# A nanobody interface with the flagellar protein FliT

The starting design is a 116-residue nanobody that sits against a mostly helical surface of its target, the flagellar protein FliT from Alphaproteobacteria.

Target sequence: METILHYIQELQRMADDLAGGVSDVTRYEEECESFFARLEEIVGDNFPAQASFLEARLTGARANMAYLLRQQGDMERHQSLVKRGLDGIYQSLKNPPLQVEADDGEGDYTY

Starting nanobody: EVKLVESGGGLVQPGGSLRLSCAASGSVSIIRVMGWYRQTPGKQRDLVADIFSSGFTVYGDSVKGRFTISRDNTKNTVYLQMNSLKPEDTAVYYCYGLGKDKQKYWGQGTQVTVSS

All structures and binding outcomes described here are computed, not measured. Numbering runs sequentially along each chain rather than following an antibody scheme.

The binder's CDR2 lays Phe52, Phe56 and Val58 over a patch around target Tyr7 and Phe35. Binder Tyr37, Asp50 and Tyr96 surround target Arg38, while CDR3 lysines reach acidic residues nearby. Each step makes one or more swaps in the baseline, the best design so far.

## The acidic edge and the CDR2 strand

The first step is K104H, at a CDR3 lysine that lies against target Glu41 and forms salt bridges with Glu41 and Asp45. This swap is expected to lower affinity sharply, and it is dropped. No reliable binding pose emerges. Histidine is shorter and mostly uncharged, so the starting design may depend on those ion pairs.

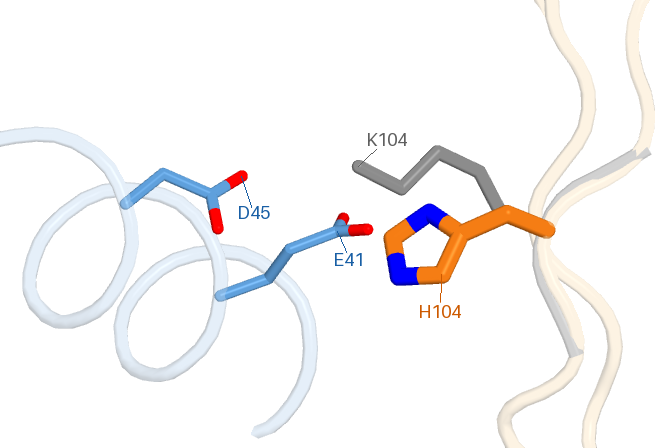
K104H laid onto the baseline pose, with the old side chain gray, the new one orange, and target Glu41 and Asp45 blue. The close-ups each come from a single predicted structure, whose polar contacts are dashed; the text goes by what most predictions agree on, which may be fewer bonds.

Y59W enlarges a CDR2 tyrosine that only grazes target Thr3. With this swap, the predicted verdict is improved binding, and the variant becomes the baseline. Trp59 makes a backbone hydrogen bond to Thr3, and binder Asp61 gains hydrogen bonds to the backbone of target Met1 and Glu2. The benefit may come from how the strand settles rather than from the larger ring touching the target.

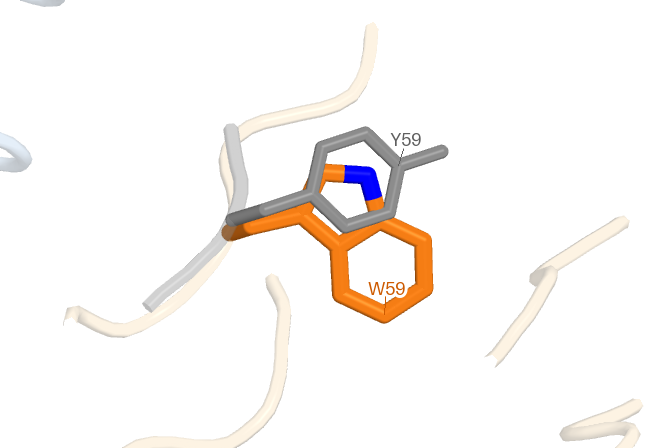
The Y59W swap in the binder.

R32Y/Y96K/L98I alters Arg32, which pairs with target Glu33 and touches Ser34; Tyr96, which hydrogen-bonds to target Arg38 and Glu41; and Leu98, which rests on target Ala37 and Arg38. According to the structural model, the combination greatly decreases binding, so the baseline stands. The variant cannot be placed with confidence. A lysine beside Arg38 could be repelled, although no single swap can be blamed.

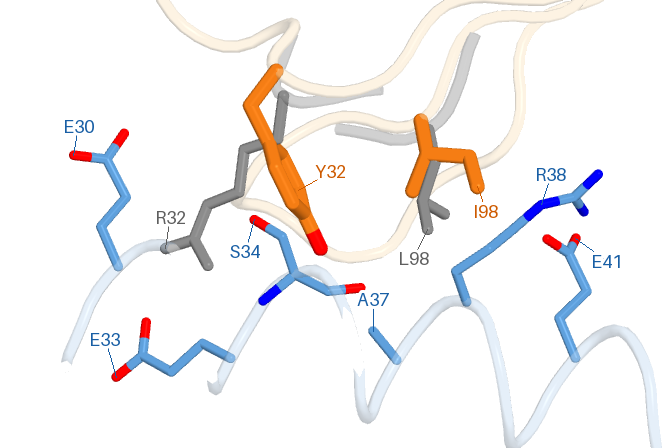
R32Y and L98I laid onto the baseline pose, near target Glu33, Ser34, Ala37 and Arg38.

V58A trims a valine that contacts target Thr3, His6 and Tyr7. When it enters the baseline, predicted binding declines, and valine stays. Alanine still reaches His6 and Tyr7 but not Thr3, and binder Asp61 loses its hydrogen bonds to that threonine. With these neighbours, valine's bulk seems to help seat the start of the target helix.

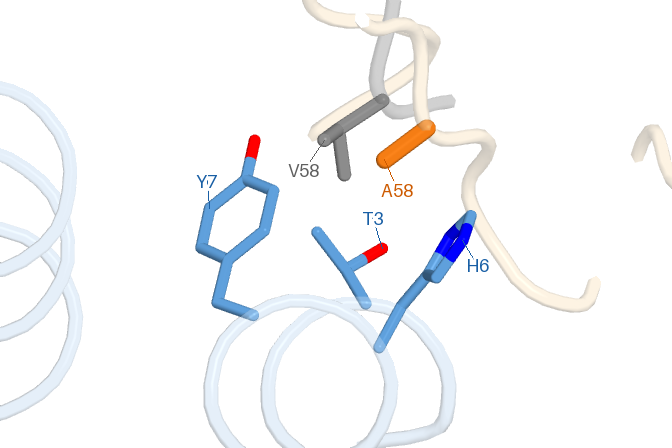
V58A beside target Thr3, His6 and Tyr7.

## The aromatic patch and its borders

F56W/V58A/K102R combines the same trim with swaps at Phe56, which lies against target His6, Glu10 and Phe35, and at Lys102, which has no lasting target contact. Introducing them raises predicted affinity, and all three are carried forward. Trp56 adds target Tyr7 to the old ring's contacts, Ala58 touches only Tyr7, and Arg102 forms a salt bridge with target Glu33, though close to the positive Arg62. The larger ring may compensate for the smaller residue at 58, but its effect cannot be separated from the arginine's.

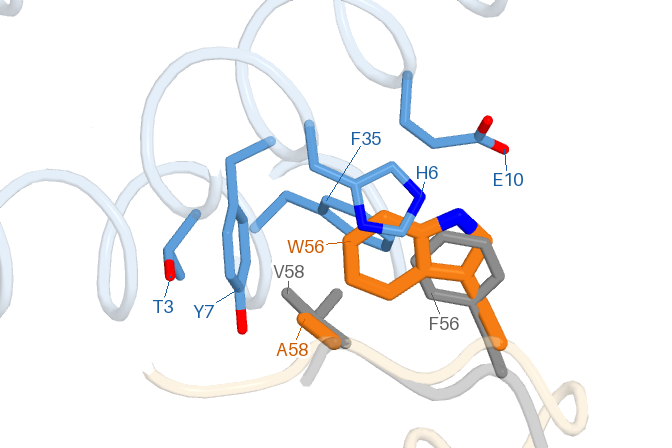
F56W and V58A with target Thr3, His6, Tyr7, Glu10 and Phe35.

W56M replaces the tryptophan spanning target His6, Tyr7, Glu10 and Phe35. The swap is expected to reduce affinity substantially and is not kept. Methionine loses Glu10, while the salt bridge from binder Arg32 to target Glu30 also disappears. A flexible chain probably cannot brace this patch as a broad, flat ring does.

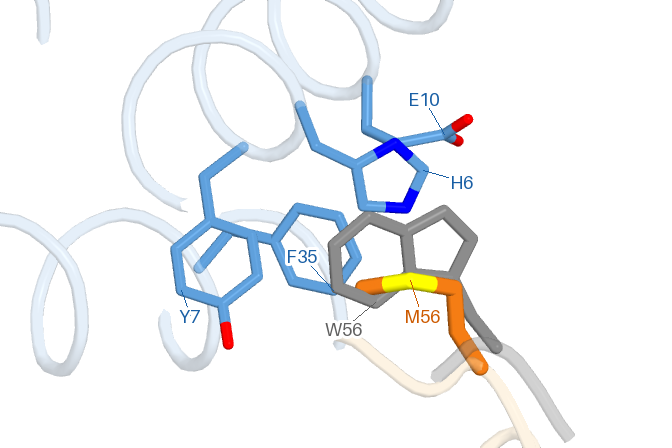
W56M among target His6, Tyr7, Glu10 and Phe35.

S54N/T57S changes a serine hydrogen-bonded to target Glu31 and a threonine that brushes target His6. If both are introduced, the computed verdict is severe impairment, and neither is retained. There is no dependable pose to inspect. Asparagine may fit the CDR2 turn poorly, or serine may support the strand less well than a branched residue.

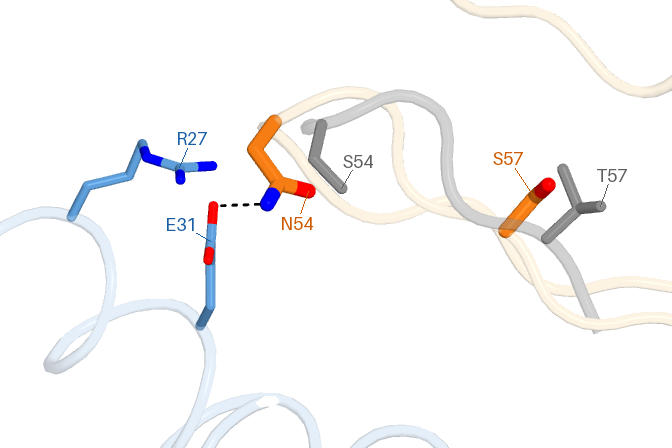
S54N and T57S with target Arg27 and Glu31.

K104H is now tried in a baseline whose lysine contacts and pairs with target Glu41, but no longer with Asp45. In the model, the swap increases binding, and it is adopted. His104 lies against Glu41 and hydrogen-bonds to it. The contrast with the first step suggests that context decides: the lysine has less to lose here, and the intervening swaps may hold the pose without its charge.

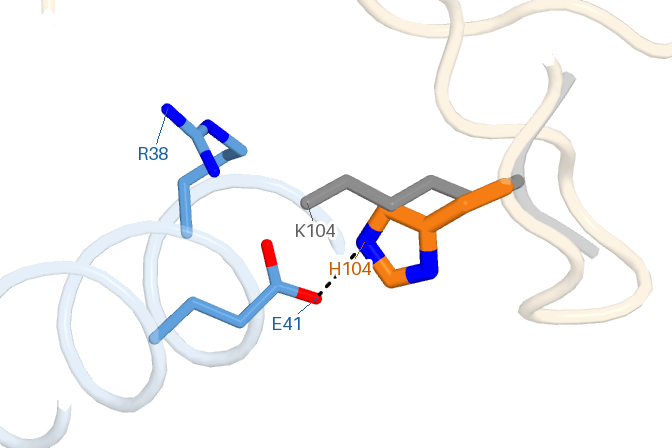
K104H beside target Arg38 and Glu41.

S54R/Y96L/R102E replaces the serine bonded to target Glu31, the tyrosine bonded to target Arg38 and the arginine paired with target Glu33. When these enter the baseline, predicted binding falls steeply, and they are discarded. No convincing pose is found. Crowding at 54, loss of the hydroxyl and ring at 96, and an acid at 102 facing Glu33 are all plausible causes.

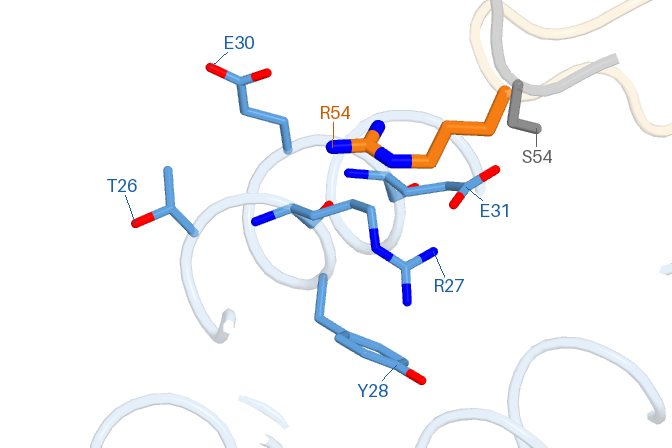
S54R laid onto the baseline pose, near target Arg27, Tyr28, Glu30 and Glu31.

## The CDR2 turn and its neighbours

T57P places proline where threonine makes only glancing contact with target His6. Introducing it greatly lowers predicted affinity, so threonine remains. The complex has no well-defined pose. Since the old contact is so slight, the likelier cause lies in the backbone: proline lacks an amide hydrogen and could distort the strand next to binder Trp56.

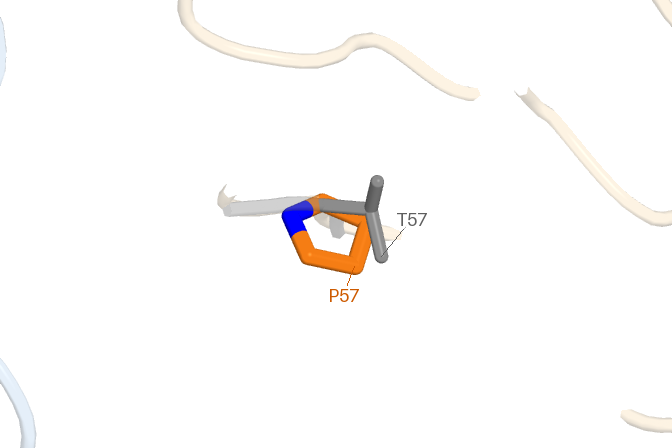
T57P laid onto the baseline pose.

S53G removes a side chain with no persistent target contact. The swap is expected to leave affinity about intact, and the baseline is unchanged. Gly53 just skims target Glu31, which suggests that this position contributes little directly.

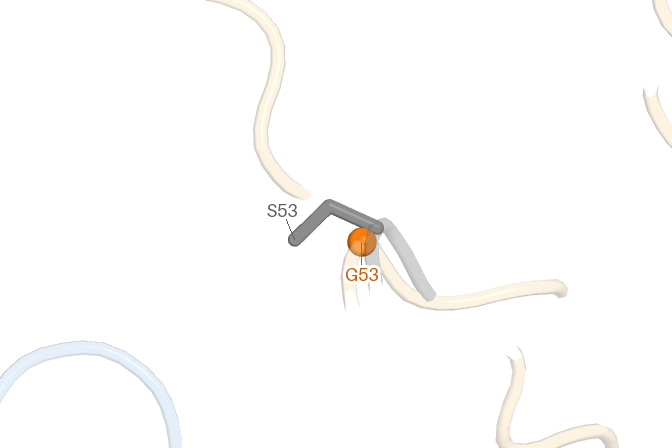
The S53G swap in the binder.

V33I/A58V/H104K enlarges a valine resting on target Arg38 and restores the starting residues at Ala58, which touches target Tyr7, and His104, which bonds to target Glu41. The predicted verdict is heavily impaired binding, and the set is rejected. The model offers no trustworthy pose. Valine might now crowd binder Trp56, or isoleucine might disturb Arg38, and the step also undoes the favourable histidine swap.

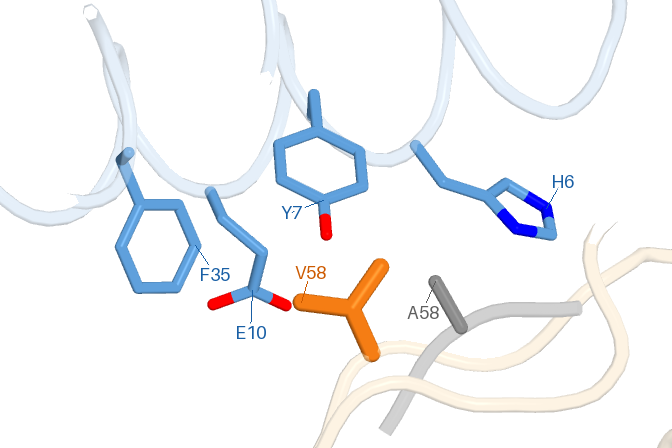
A58V with target His6, Tyr7, Glu10 and Phe35.

W59Y/D101N reverts the tryptophan that makes a backbone hydrogen bond to target Thr3 and neutralises an aspartate with no stable target contact. According to the model, the pair increases binding, and both swaps join the baseline. Tyr59 keeps the backbone bond and Asn101 still has no steady partner, but binder Arg102 now lies on target Ala37 and pairs with Glu40. Removing the adjacent negative charge may free that arginine, although neither swap is tested alone.

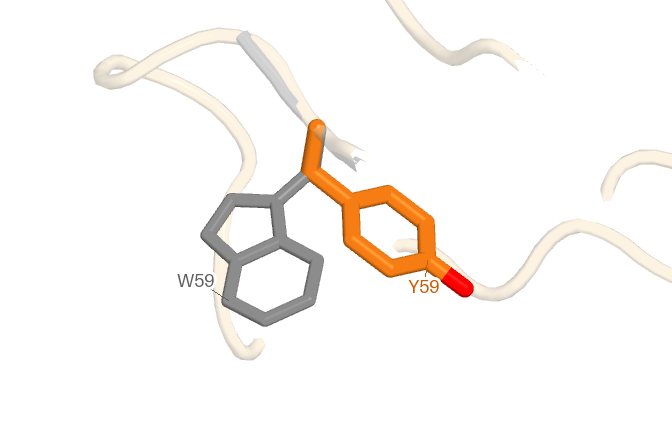
The W59Y swap in the binder.

S54G removes a serine side chain that by now only lightly touches target Glu31. When it is introduced, computed binding declines sharply, and serine is kept. No reliable pose remains, and so faint a contact does not explain the loss. Glycine may loosen the turn between binder Phe52 and Trp56.

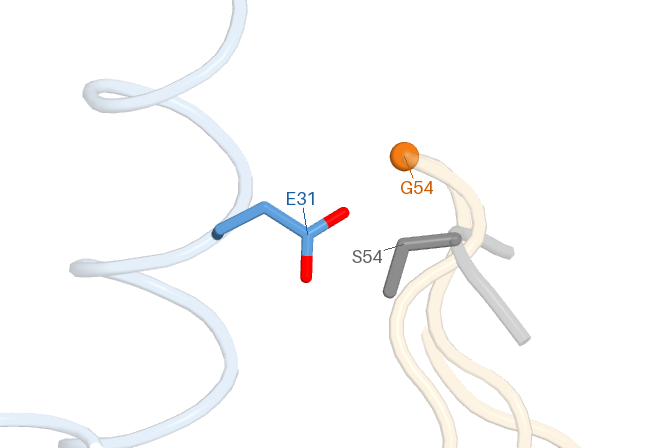
S54G beside target Glu31.

## The central face and its rim

W56Y puts a smaller, more polar ring in place of the tryptophan covering target His6, Tyr7, Glu10 and Phe35. Introducing it lowers predicted affinity, and tryptophan stays. Tyrosine keeps all of these but His6, while binder Asp61 loses hydrogen bonds to the backbone of target Glu2 and Thr3. Together with the methionine result, this suggests that both aromatic shape and breadth matter.

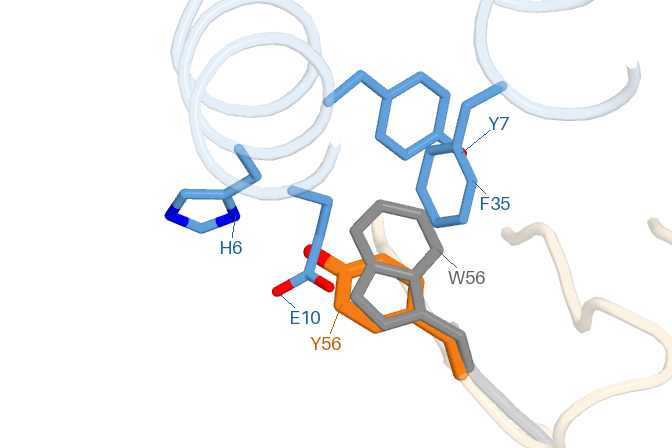
W56Y among target His6, Tyr7, Glu10 and Phe35.

R32K/D50Y/Y96F changes Arg32, now only brushing target Glu30 and Ser34; Asp50, which hydrogen-bonds to target Tyr7 and pairs with Arg38; and Tyr96, which also bonds to Arg38. The combination is expected to weaken affinity greatly and is set aside. The binder finds no assured placement. Stripping Arg38 of a counter-charge and a hydroxyl partner is a likely cause, though the individual shares are unknown.

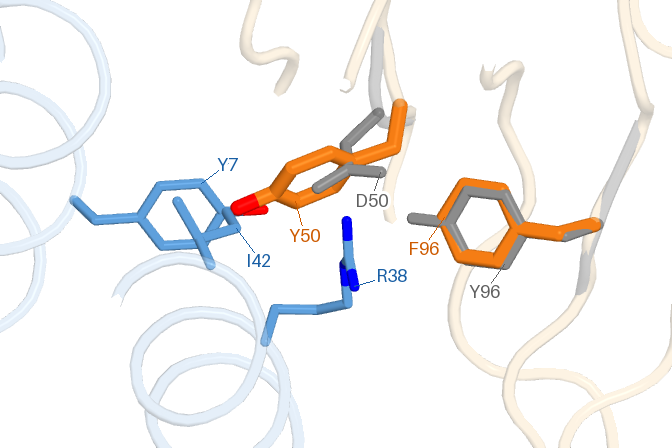
D50Y and Y96F laid onto the baseline pose, with target Tyr7, Arg38 and Ile42.

Y59F/R102Q alters the tyrosine with a backbone bond to target Thr3 and the arginine that touches target Ala37 and pairs with Glu40 near Arg62. With both in place, the predicted verdict is essentially no change, so the baseline stands. Phe59 keeps the backbone bond, Gln102 keeps Ala37, and binder Arg32 gains a salt bridge with target Glu33. That gain and relief from Arg62 repulsion may offset the lost pairing with Glu40.

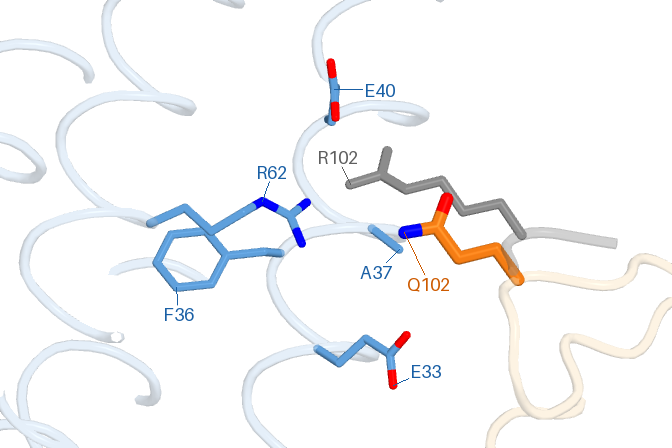
R102Q with target Glu33, Ala37, Glu40 and Arg62.

F52G deletes a ring nestled among target Tyr7, Ser34, Phe35 and Arg38. In the structural model, the swap drastically decreases binding, and it is not retained. No credible pose results. Glycine presumably leaves a cavity where phenylalanine bridges the target's helices.

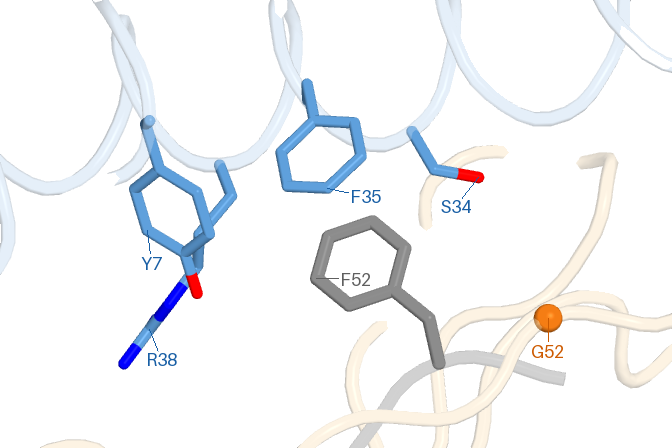
F52G among target Tyr7, Ser34, Phe35 and Arg38.

T57I replaces a threonine that, in this baseline, makes a backbone hydrogen bond to target His6. When it is introduced, predicted binding holds about steady, and the baseline keeps threonine. Ile57 only grazes His6, while binder Arg45 gains packing against target Asp45 and binder Asp61 a backbone bond to target Thr3. Isoleucine, like threonine and unlike proline, suits a strand, which may explain the tolerance.

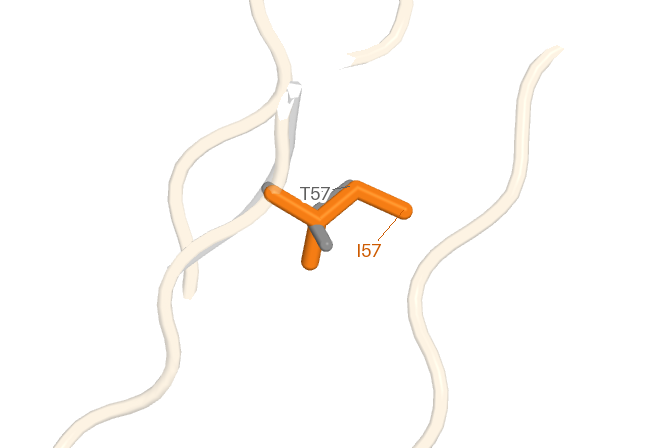
The T57I swap in the binder.

## The interface as a whole

The best design carries F56W/V58A/D101N/K102R/K104H, with position 59 back at tyrosine. It is predicted to bind far better than the starting design, and its interface is modelled with confidence.

Final nanobody: EVKLVESGGGLVQPGGSLRLSCAASGSVSIIRVMGWYRQTPGKQRDLVADIFSSGWTAYGDSVKGRFTISRDNTKNTVYLQMNSLKPEDTAVYYCYGLGKNRQHYWGQGTQVTVSS

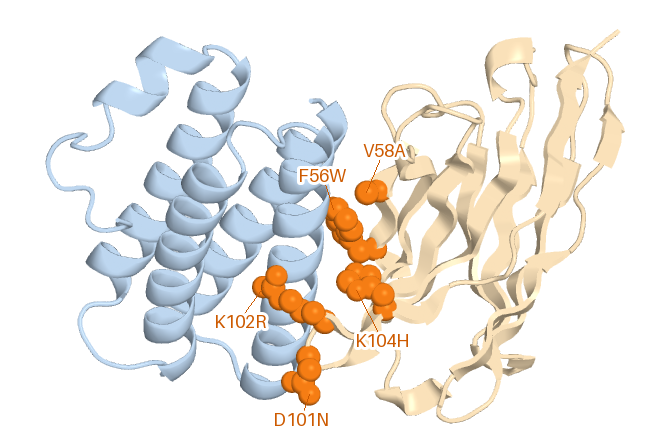
The whole final complex, with the target pale blue, the binder pale orange and side chains that differ from the start as orange spheres.

The predictions favour a binder that covers target Tyr7 and Phe35 with aromatic rings: phenylalanine at 52 and tryptophan at 56, with alanine at 58 acceptable in the company of that tryptophan. They also favour enclosing target Arg38 with binder Asp50, Tyr37 and Tyr96, flanked by nonpolar Val33 and Leu98, although the evidence here comes from contacts and combined swaps.

Near the target's N-terminus, binder Asp61 supplies hydrogen bonds, and position 59 accepts several aromatic residues. Along the acidic edge, the preferred design sets Arg102 against target Glu40 and His104 against Glu41, but the charge at 102 appears dispensable and the histidine helps only in the remodelled interface. The predictions argue against smaller side chains at 52 or 56, replacement of Ser54, proline at 57, and combinations that deprive target Arg38 of its polar partners.